# Nanobody mutants against a YdhG-like domain-containing protein

The target was a YdhG-like domain-containing protein from Alphaproteobacteria.

Target sequence: MTAAPSPEVAEVFARMPEPIRDQALALRALVQEAAASIDGVKLVETLKWGEPAYLPGRAGTTVRIGWDRSSGDVRLLVNCQTTLVEHWRTRFDGRLAFEGNRAVVVPVAAPLDVPALRACIADALTYHASKRRN

Starting nanobody, numbered sequentially rather than by an antibody scheme: QLQLVESGGGLVQPGGSLRLSCEASGFTFSESTMGWYRQAPGKQRELVAFINPDGKASYADSVKGRFTISRDNAKNTVYLQMNSLRPEDTAIYYCATLVQRPGSGYVFKRYWGKGTPVTVSS

Here is the predicted structure of the unmutated complex.
């Protein structure tokens, strides 16, 4: 069960066409669920660049949910300076599609690979904590 | 070779109806999600509706309740029934499909038809 978004964030989702909104909200639910299952992650939902953004604090890196109006593709975005997408391309070859060094691409109406997406989100939300381990 | 051929567009008065068809070939139609997009003059293309292989449909808010997407797997055809048409529905309507790349579980490529024009004008 995921928390309702703030009015400002909810309006951004509401402006998406329903098929795209359904996909984006499914990704939001996965982000919220991942954060709830990880000790030490307190997720802040806000907007960055007009897009829903999920800030995990010092443990990880920000995750954003974006979309492309022309294609309807939804994007799970991470900081391009991390090694996350580089790692995911190897680990999830043939399971997830990627764009550049910052996005997992989920075409509108395509089925979600939930186990792979959960793993990617958990990696992002714990990105810095996993690197600091001694 | 993948092909999507739209038909059924034309000129219609506000409040009228049109039924668009898209005949598909060159992929496993019954296993593919089919969609309709539209592009009005001077505007970016936008999603109108899609229908997944099991027949579940979803619609953009601007057309919900007025448009119905359906599919006939025996004819490899997807339809868009457009009722209560408005001048703002004027656009070129494109059929589209997502096709899973061979040897890939979740990697898809989107293909487009050439479009069929719809004009809603008094």
């Amino acid at each position: 069960m995921t928390a309702a978004p703030s009015p400002e964030v909810a309006e951004v989702f509401a402006r998406m066409p329903e098929p795209i909104r359904d996909q984006a909200l499914a990704l939001r639910a996965l982000v919220q669920e991942a954060a709830a299952s990880i000790d030490g992650v307190k997720l802040v939902e806000t907007l960055k660049w007009g897009e829903p953004a999920y800030l995990p604090g010092r443990a990880g890196t920000t995750v954003r949910i974006g979309w492309d109006r022309s294609s309807g593709d939804v994007r799970l975005l991470v900081n391009c300076q991390t090694t996350l997408v580089e790692h995911w391309r190897t680990r999830f070859d043939g399971r997830l599609a990627f764009e550049g060094n910052r996005a997992v691409v989920v075409p509108v109406a395509a089925p979600l690979d939930v186990p792979a997406l959960r793993a990617c989100i958990a990696d992002a939300l714990t990105y810095h904590a996993s690197k600091r381990r001694n | 070779q993948l092909q999507l051929v739209e038909s059924g567009g034309g000129l219609v008065q506000p409040g009228g109806s049109l039924r668009l068809s898209c005949e598909a070939s060159g992929f496993t139609f019954s296993e593919s999600t089919m969609g309709w997009y539209r592009q009005a003059p001077g505007k970016q293309r936008e999603l109108v509706a899609f229908i997944n292989p099991d027949g579940k449909a979803s619609y953009a808010d601007s057309v919900k309740g007025r448009f119905t997407i359906s599919r006939d797997n025996a004819k490899n055809t997807v339809y868009l029934q457009m009722n209560s048409l408005r001048p703002e529905d004027t656009a070129i309507y494109y059929c589209a499909t997502l096709v899973q790349r061979p040897g890939s579980g979740y990697v898809f490529k989107r293909y487009w038809g050439k479009g069929t024009p719809v004009t809603v004008s008094s």

All structures and binding effects described here were predicted by computation, and none was measured.

## 1. Gly105Pro

Gly105Pro, in the binder's CDR3, was expected to leave affinity about unchanged, so the starting design remained the incumbent. Gly105 had formed a backbone-to-backbone hydrogen bond with target Gly94, whereas proline, which lacks an amide hydrogen, only grazed target Gly94 and Pro111. Some framework packing also disappeared, but a new salt bridge from binder Arg101 to target Asp93 may have compensated.

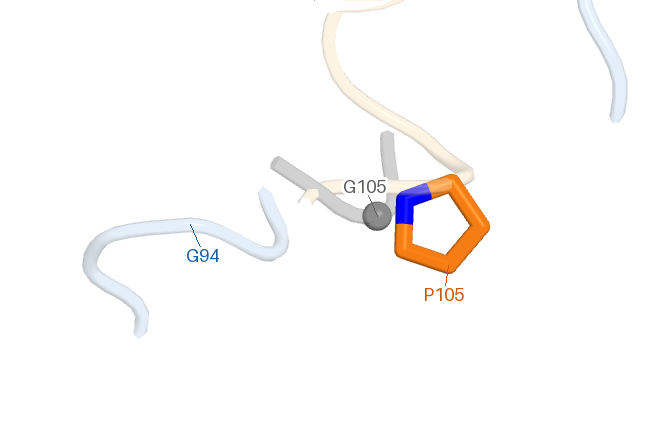
Gly105Pro beside target Gly94, with the old side chain in gray, the new one in orange and the target in blue. Only one of the repeated predictions is pictured each time, with dashes for its possible hydrogen bonds; a bond that most other predictions lack is treated as absent in the text.

## 2. Phe50Arg and Gly105Asp

With Phe50Arg in CDR2 and Gly105Asp in CDR3, the mutant was predicted to bind far more weakly. Phe50 had rested against target Val108 and Ala109, a nonpolar patch that seems ill suited to arginine, and Gly105 had bonded to target Gly94. The mutant could not be placed reliably on the target, and either new charge could have been responsible.

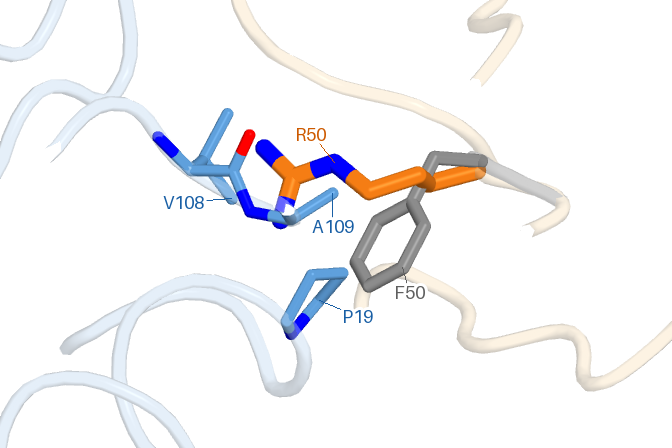
Phe50Arg, overlaid on the earlier design's pose, with target Pro19, Val108 and Ala109.

## 3. Leu98Arg

The CDR3 replacement Leu98Arg was expected to reduce affinity sharply. Leucine had packed against target Pro107, and with arginine no dependable binding arrangement emerged. A long, charged side chain was probably a poor partner for the nonpolar proline ring.

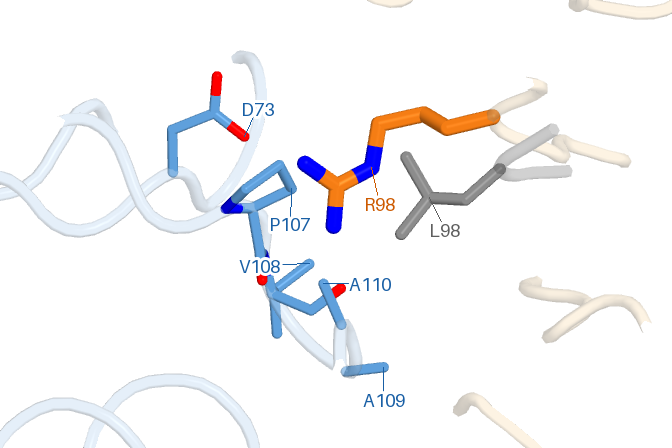
Leu98Arg, superimposed on the earlier design's pose, near target Asp73 and Pro107 through Ala110.

## 4. Asn52Lys and Gly105Pro

Pairing Asn52Lys in CDR2 with Gly105Pro was expected to enhance affinity, and this mutant became the incumbent, carrying both replacements forward. Asn52 had made no lasting contact, but the longer lysine lay against target Ala109, presumably through its hydrocarbon stem. Pro105 gave up the bond to target Gly94. Binder Gln44 and Glu46 also let go of target Arg69, and binder Arg110 lost its hydrogen bond to target Ser71. Since Gly105Pro alone had made little difference, the lysine was the likely source of the gain, at least alongside the proline.

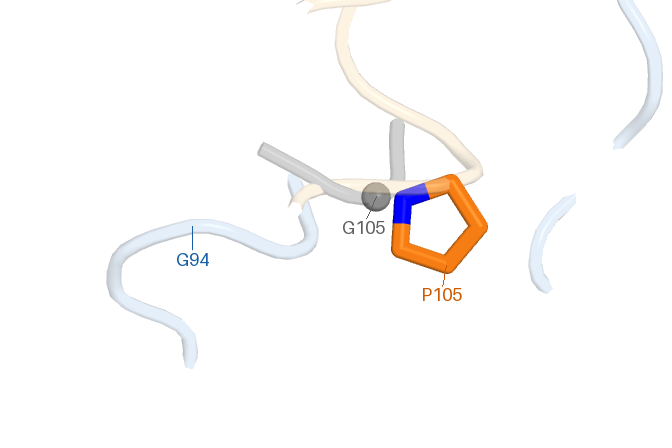
The Gly105Pro replacement of this pair, next to target Gly94.

## 5. Ser58Asn and Ser104Gln

Much weaker binding was predicted for Ser58Asn in CDR2 combined with Ser104Gln in CDR3. Asn58 met target Pro19 as serine had, but binder Leu47 lost its contact with that proline. Gln104 stayed against target Gly94 without serine's hydrogen bond to its backbone. Both sites may suit a small residue, although this mutant could not separate their effects.

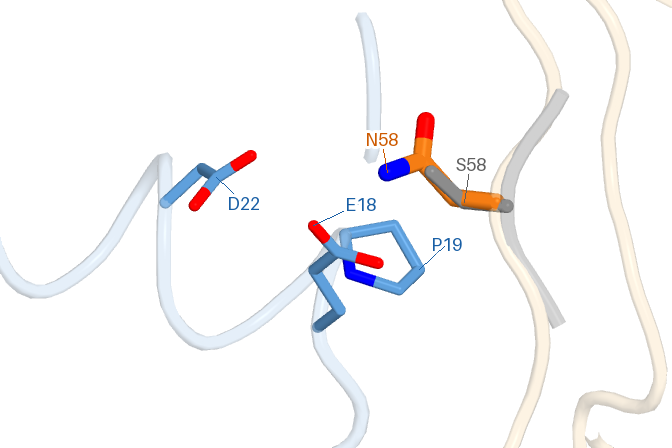
Ser58Asn with target Glu18, Pro19 and Asp22.

## 6. Phe108Trp

The CDR3 mutant Phe108Trp was predicted to bind more weakly than the incumbent. Either ring packed against target Ala110 and Pro111, and binder Glu46 even regained its salt bridge to target Arg69. The contacts did not explain the decline, though the larger ring reached no additional partner.

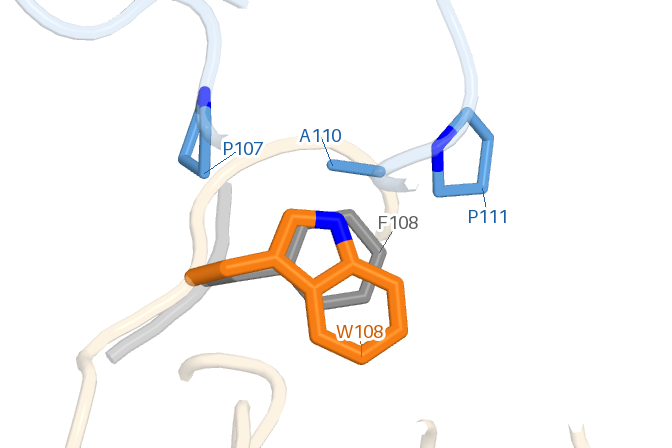
Phe108Trp alongside target Pro107, Ala110 and Pro111.

## 7. Tyr106Phe

Tyr106Phe in CDR3 made little difference to predicted affinity and was not kept. Phenylalanine lay along target Pro111, Leu112 and Asp113, just as tyrosine had. Because the two differ only by a hydroxyl group, that group appeared to contribute little here.

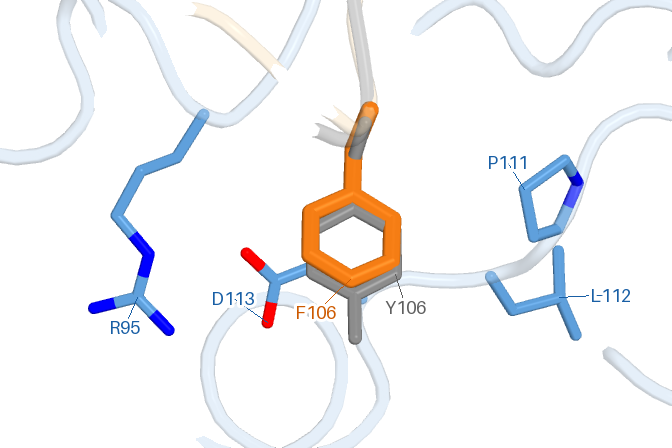
Tyr106Phe with target Arg95, Pro111, Leu112 and Asp113.

## 8. Ser58Tyr

Ser58Tyr was expected to reduce affinity. Tyrosine preserved the contact with target Pro19, but binder Leu47 again parted from that proline, as it had in the mutant containing Asn58. The repetition suggested that a larger residue at binder position 58 interferes with Leu47 where they share the target surface.

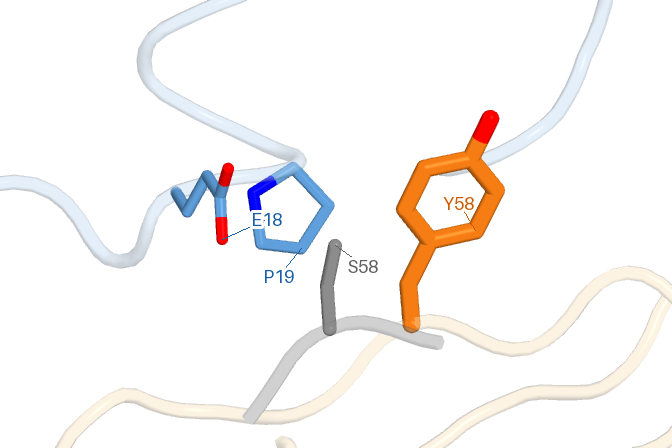
Ser58Tyr near target Glu18 and Pro19.

## 9. Lys56Asn

With Lys56Asn in CDR2, the nanobody was predicted to bind about as tightly as before, and the incumbent stood. Neither residue had a persistent contact with the target, as befits a position outside the interface. A salt bridge appeared between binder Arg101 and target Asp93 without evident benefit.

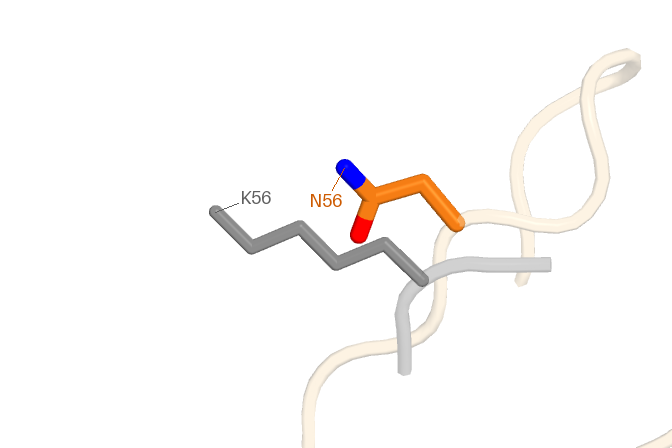
Lys56Asn, with no target residue near enough to draw.

## 10. Leu98Ile and Arg110Tyr

Together, the CDR3 replacements Leu98Ile and Arg110Tyr were expected to reduce affinity greatly. In the incumbent, Leu98 sat against target Pro107 and Arg110 formed a salt bridge with target Asp73. The mutant yielded no trustworthy complex for comparison. Isoleucine branches closer to the backbone and tyrosine lacks the positive charge, but which change mattered was unresolved.

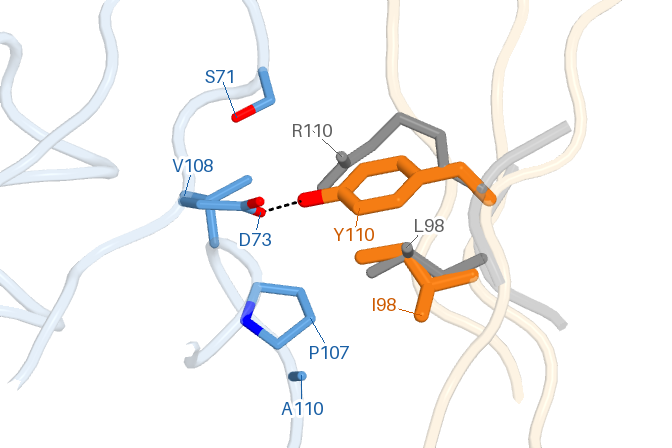
Leu98Ile and Arg110Tyr among target Ser71, Asp73, Pro107, Val108 and Ala110.

## 11. Leu98Tyr

The single mutant Leu98Tyr was predicted to bind far more weakly. As with arginine, replacing the leucine that faced target Pro107 left the nanobody without a convincing position on the target. Tyrosine is uncharged, so size or shape offered a better common explanation than charge alone.

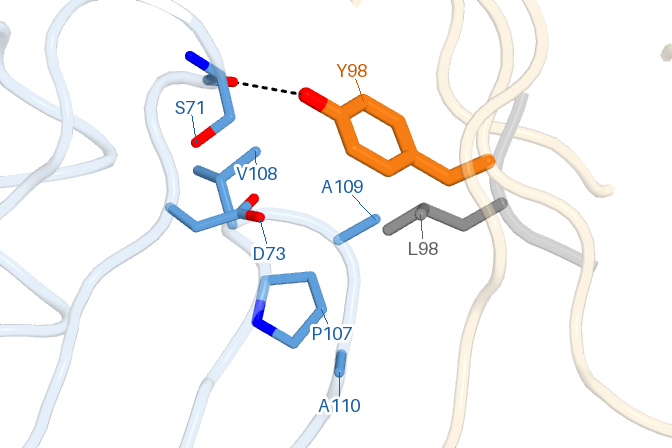
Leu98Tyr with target Ser71, Asp73 and Pro107 through Ala110.

## 12. Tyr106Ala and Arg110Leu

Combining Tyr106Ala with Arg110Leu brought a large drop in expected affinity. Alanine removed the ring that had covered target Pro111, Leu112 and Asp113, while leucine removed the charge paired with target Asp73. The resulting complex was too uncertain to read, and the loss could not be assigned to either replacement alone.

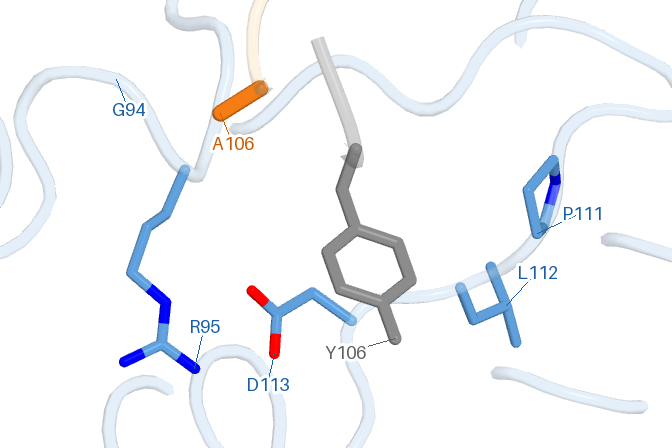
Tyr106Ala, overlaid on the earlier design's pose, with target Gly94, Arg95 and Pro111 through Asp113.

## 13. Phe50Val

Phe50Val in CDR2 was predicted to bind far more tightly, and it joined Lys52 and Pro105 in a new incumbent. Phenylalanine had touched target Pro19, Val108 and Ala109, of which valine retained Pro19 and Ala109. In the binder's framework, Arg45 gained a hydrogen bond to target Ser70 and Glu46 recovered its salt bridge to target Arg69, although Asp61 came near the like-charged target Glu18. The smaller side chain, still nonpolar, may have let the nanobody settle more comfortably against the target.

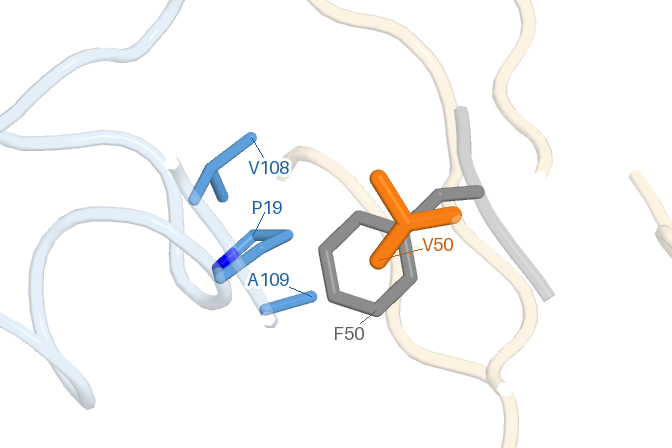
Phe50Val facing target Pro19, Val108 and Ala109.

## 14. Val50Phe and Lys52Arg

Val50Phe with Lys52Arg was expected to reduce affinity substantially. The restored phenylalanine reached target Val108 again, but Arg52 only brushed target Ala109, where lysine had packed, and binder Arg45 lost a hydrogen bond to target Ser70. Undoing the valine replacement could have accounted for the drop, so the effect of arginine remained uncertain.

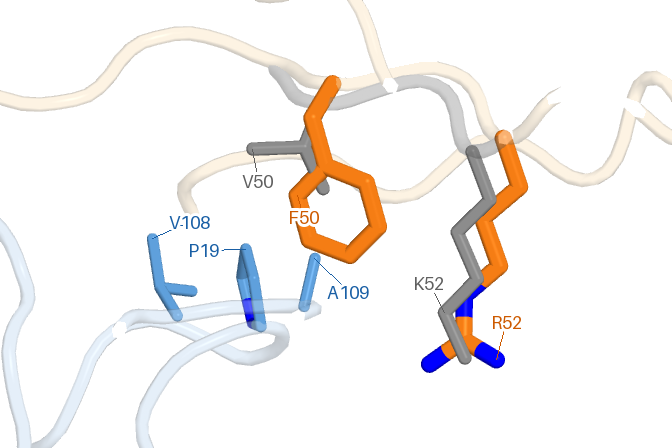
Val50Phe and Lys52Arg with target Pro19, Val108 and Ala109.

## 15. Tyr106Val

For Tyr106Val, the prediction was much weaker binding. Valine kept none of tyrosine's packing against target Pro111, Leu112 and Asp113. Farther away, binder Glu46 lost its salt bridge to target Arg69, and binder Arg110 its packing against target Ser71. Given that phenylalanine had been tolerated, this stretch seemed to need the reach and flat face of an aromatic ring.

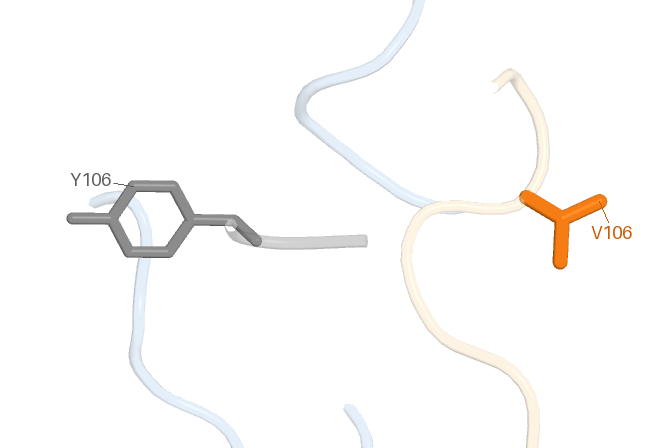
Tyr106Val, with the old binder laid onto the new pose and no target residue within drawing distance.

## 16. Met34Gln and Val50Phe

The mutant bearing Met34Gln in CDR1 and Val50Phe was predicted to bind far more weakly. Neither residue at position 34 engaged the target steadily. Phe50 again added target Val108, while packing was lost between binder Leu47 and target Ile20 and between binder Arg110 and target Ser71. This fitted a preference for valine at position 50, though an indirect effect of glutamine could not be excluded.

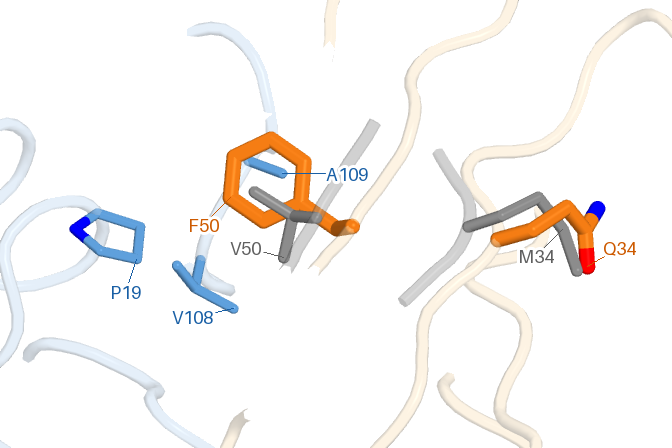
Met34Gln and Val50Phe, shown with target Pro19, Val108 and Ala109.

## 17. Tyr59Gly and Arg110Ser

Tyr59Gly in CDR2 together with Arg110Ser left expected affinity essentially level, and neither was adopted. Position 59 only skimmed target Glu18 and Pro19 with either residue. Ser110 lost arginine's hydrogen bond and packing with target Ser71, along with the salt bridge to target Asp73. New packing by binder Arg45, Val50 and Leu98, against target Ser70, Val108 and Ala110 respectively, may have made up the difference. Arg110 thus appeared dispensable in this setting, which hinted that Leu98Ile and Tyr106Ala had mattered in the earlier paired replacements.

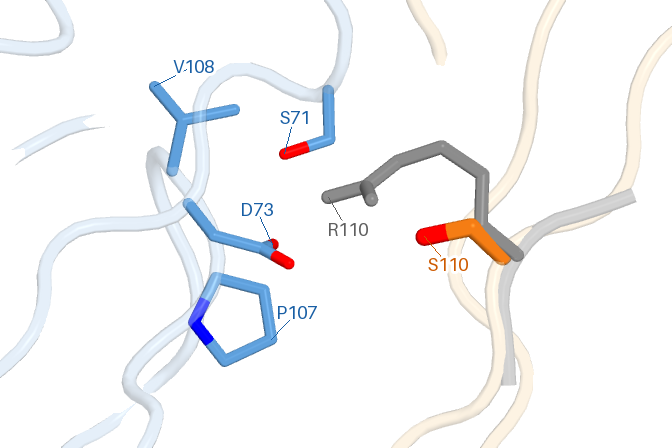
Arg110Ser near target Ser71, Asp73, Pro107 and Val108.

## 18. Ser104Pro

Ser104Pro was expected to reduce affinity severely. Serine had nestled against target Gly94 and hydrogen-bonded to its backbone, whereas proline held no stable contact. Binder Tyr106 also came away from target Pro111 and Leu112. Proline cannot donate that hydrogen bond, and placing it directly before Pro105 may have stiffened CDR3 into an unsuitable shape.

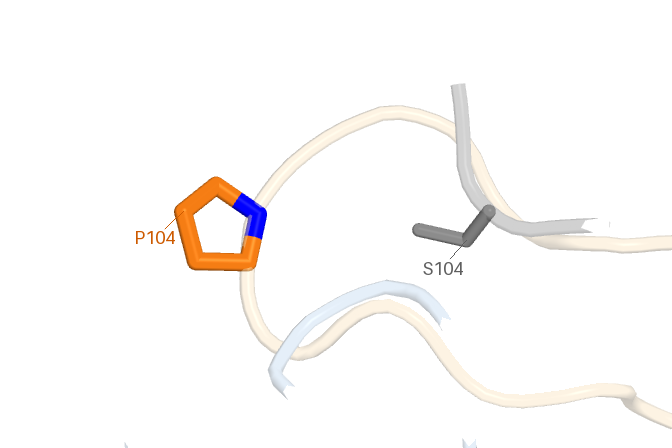
Ser104Pro, with the old binder superimposed on the new pose and no target residue close enough to show.

## Overall best design

Mutant 13 was the best overall. It carried Phe50Val, Asn52Lys and Gly105Pro, had a confidently modelled interface, and was predicted to bind far more tightly than the starting nanobody.

Final sequence: QLQLVESGGGLVQPGGSLRLSCEASGFTFSESTMGWYRQAPGKQRELVAVIKPDGKASYADSVKGRFTISRDNAKNTVYLQMNSLRPEDTAIYYCATLVQRPGSPYVFKRYWGKGTPVTVSS

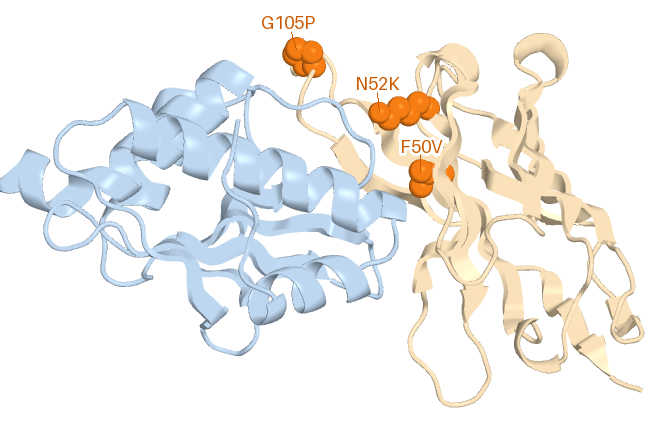
The whole final complex, with the target in pale blue, the binder in pale orange and the side chains that differ from the start as orange spheres.

## What this target wants from a binder

In CDR2, the predictions favored a compact nonpolar valine at position 50, against target Pro19 and Ala109, even though phenylalanine touched more of the target. They also favored lysine at 52, reaching target Ala109, and a small serine at 58, which seemed to leave room for binder Leu47.

In CDR3, they favored leucine at 98 against target Pro107, a hydrogen-bonding serine at 104 beside target Gly94, tyrosine or phenylalanine at 106 along target Pro111 to Asp113, and phenylalanine at 108 over target Ala110 and Pro111. Binder positions 56 and 105 tolerated some change, as did 59 and 110 when replaced together.

The framework completed the modelled interface, although it was never varied. Binder Tyr37 and Arg45 hydrogen-bonded to target Ser71 and Ser70, and binder Glu46, Asp61 and Lys64 formed salt bridges with target Arg69, Arg21 and Glu18, respectively.

The predictions argued against extra bulk at binder positions 50, 58, 98 and 108, against a short side chain at 106, and against proline at 104.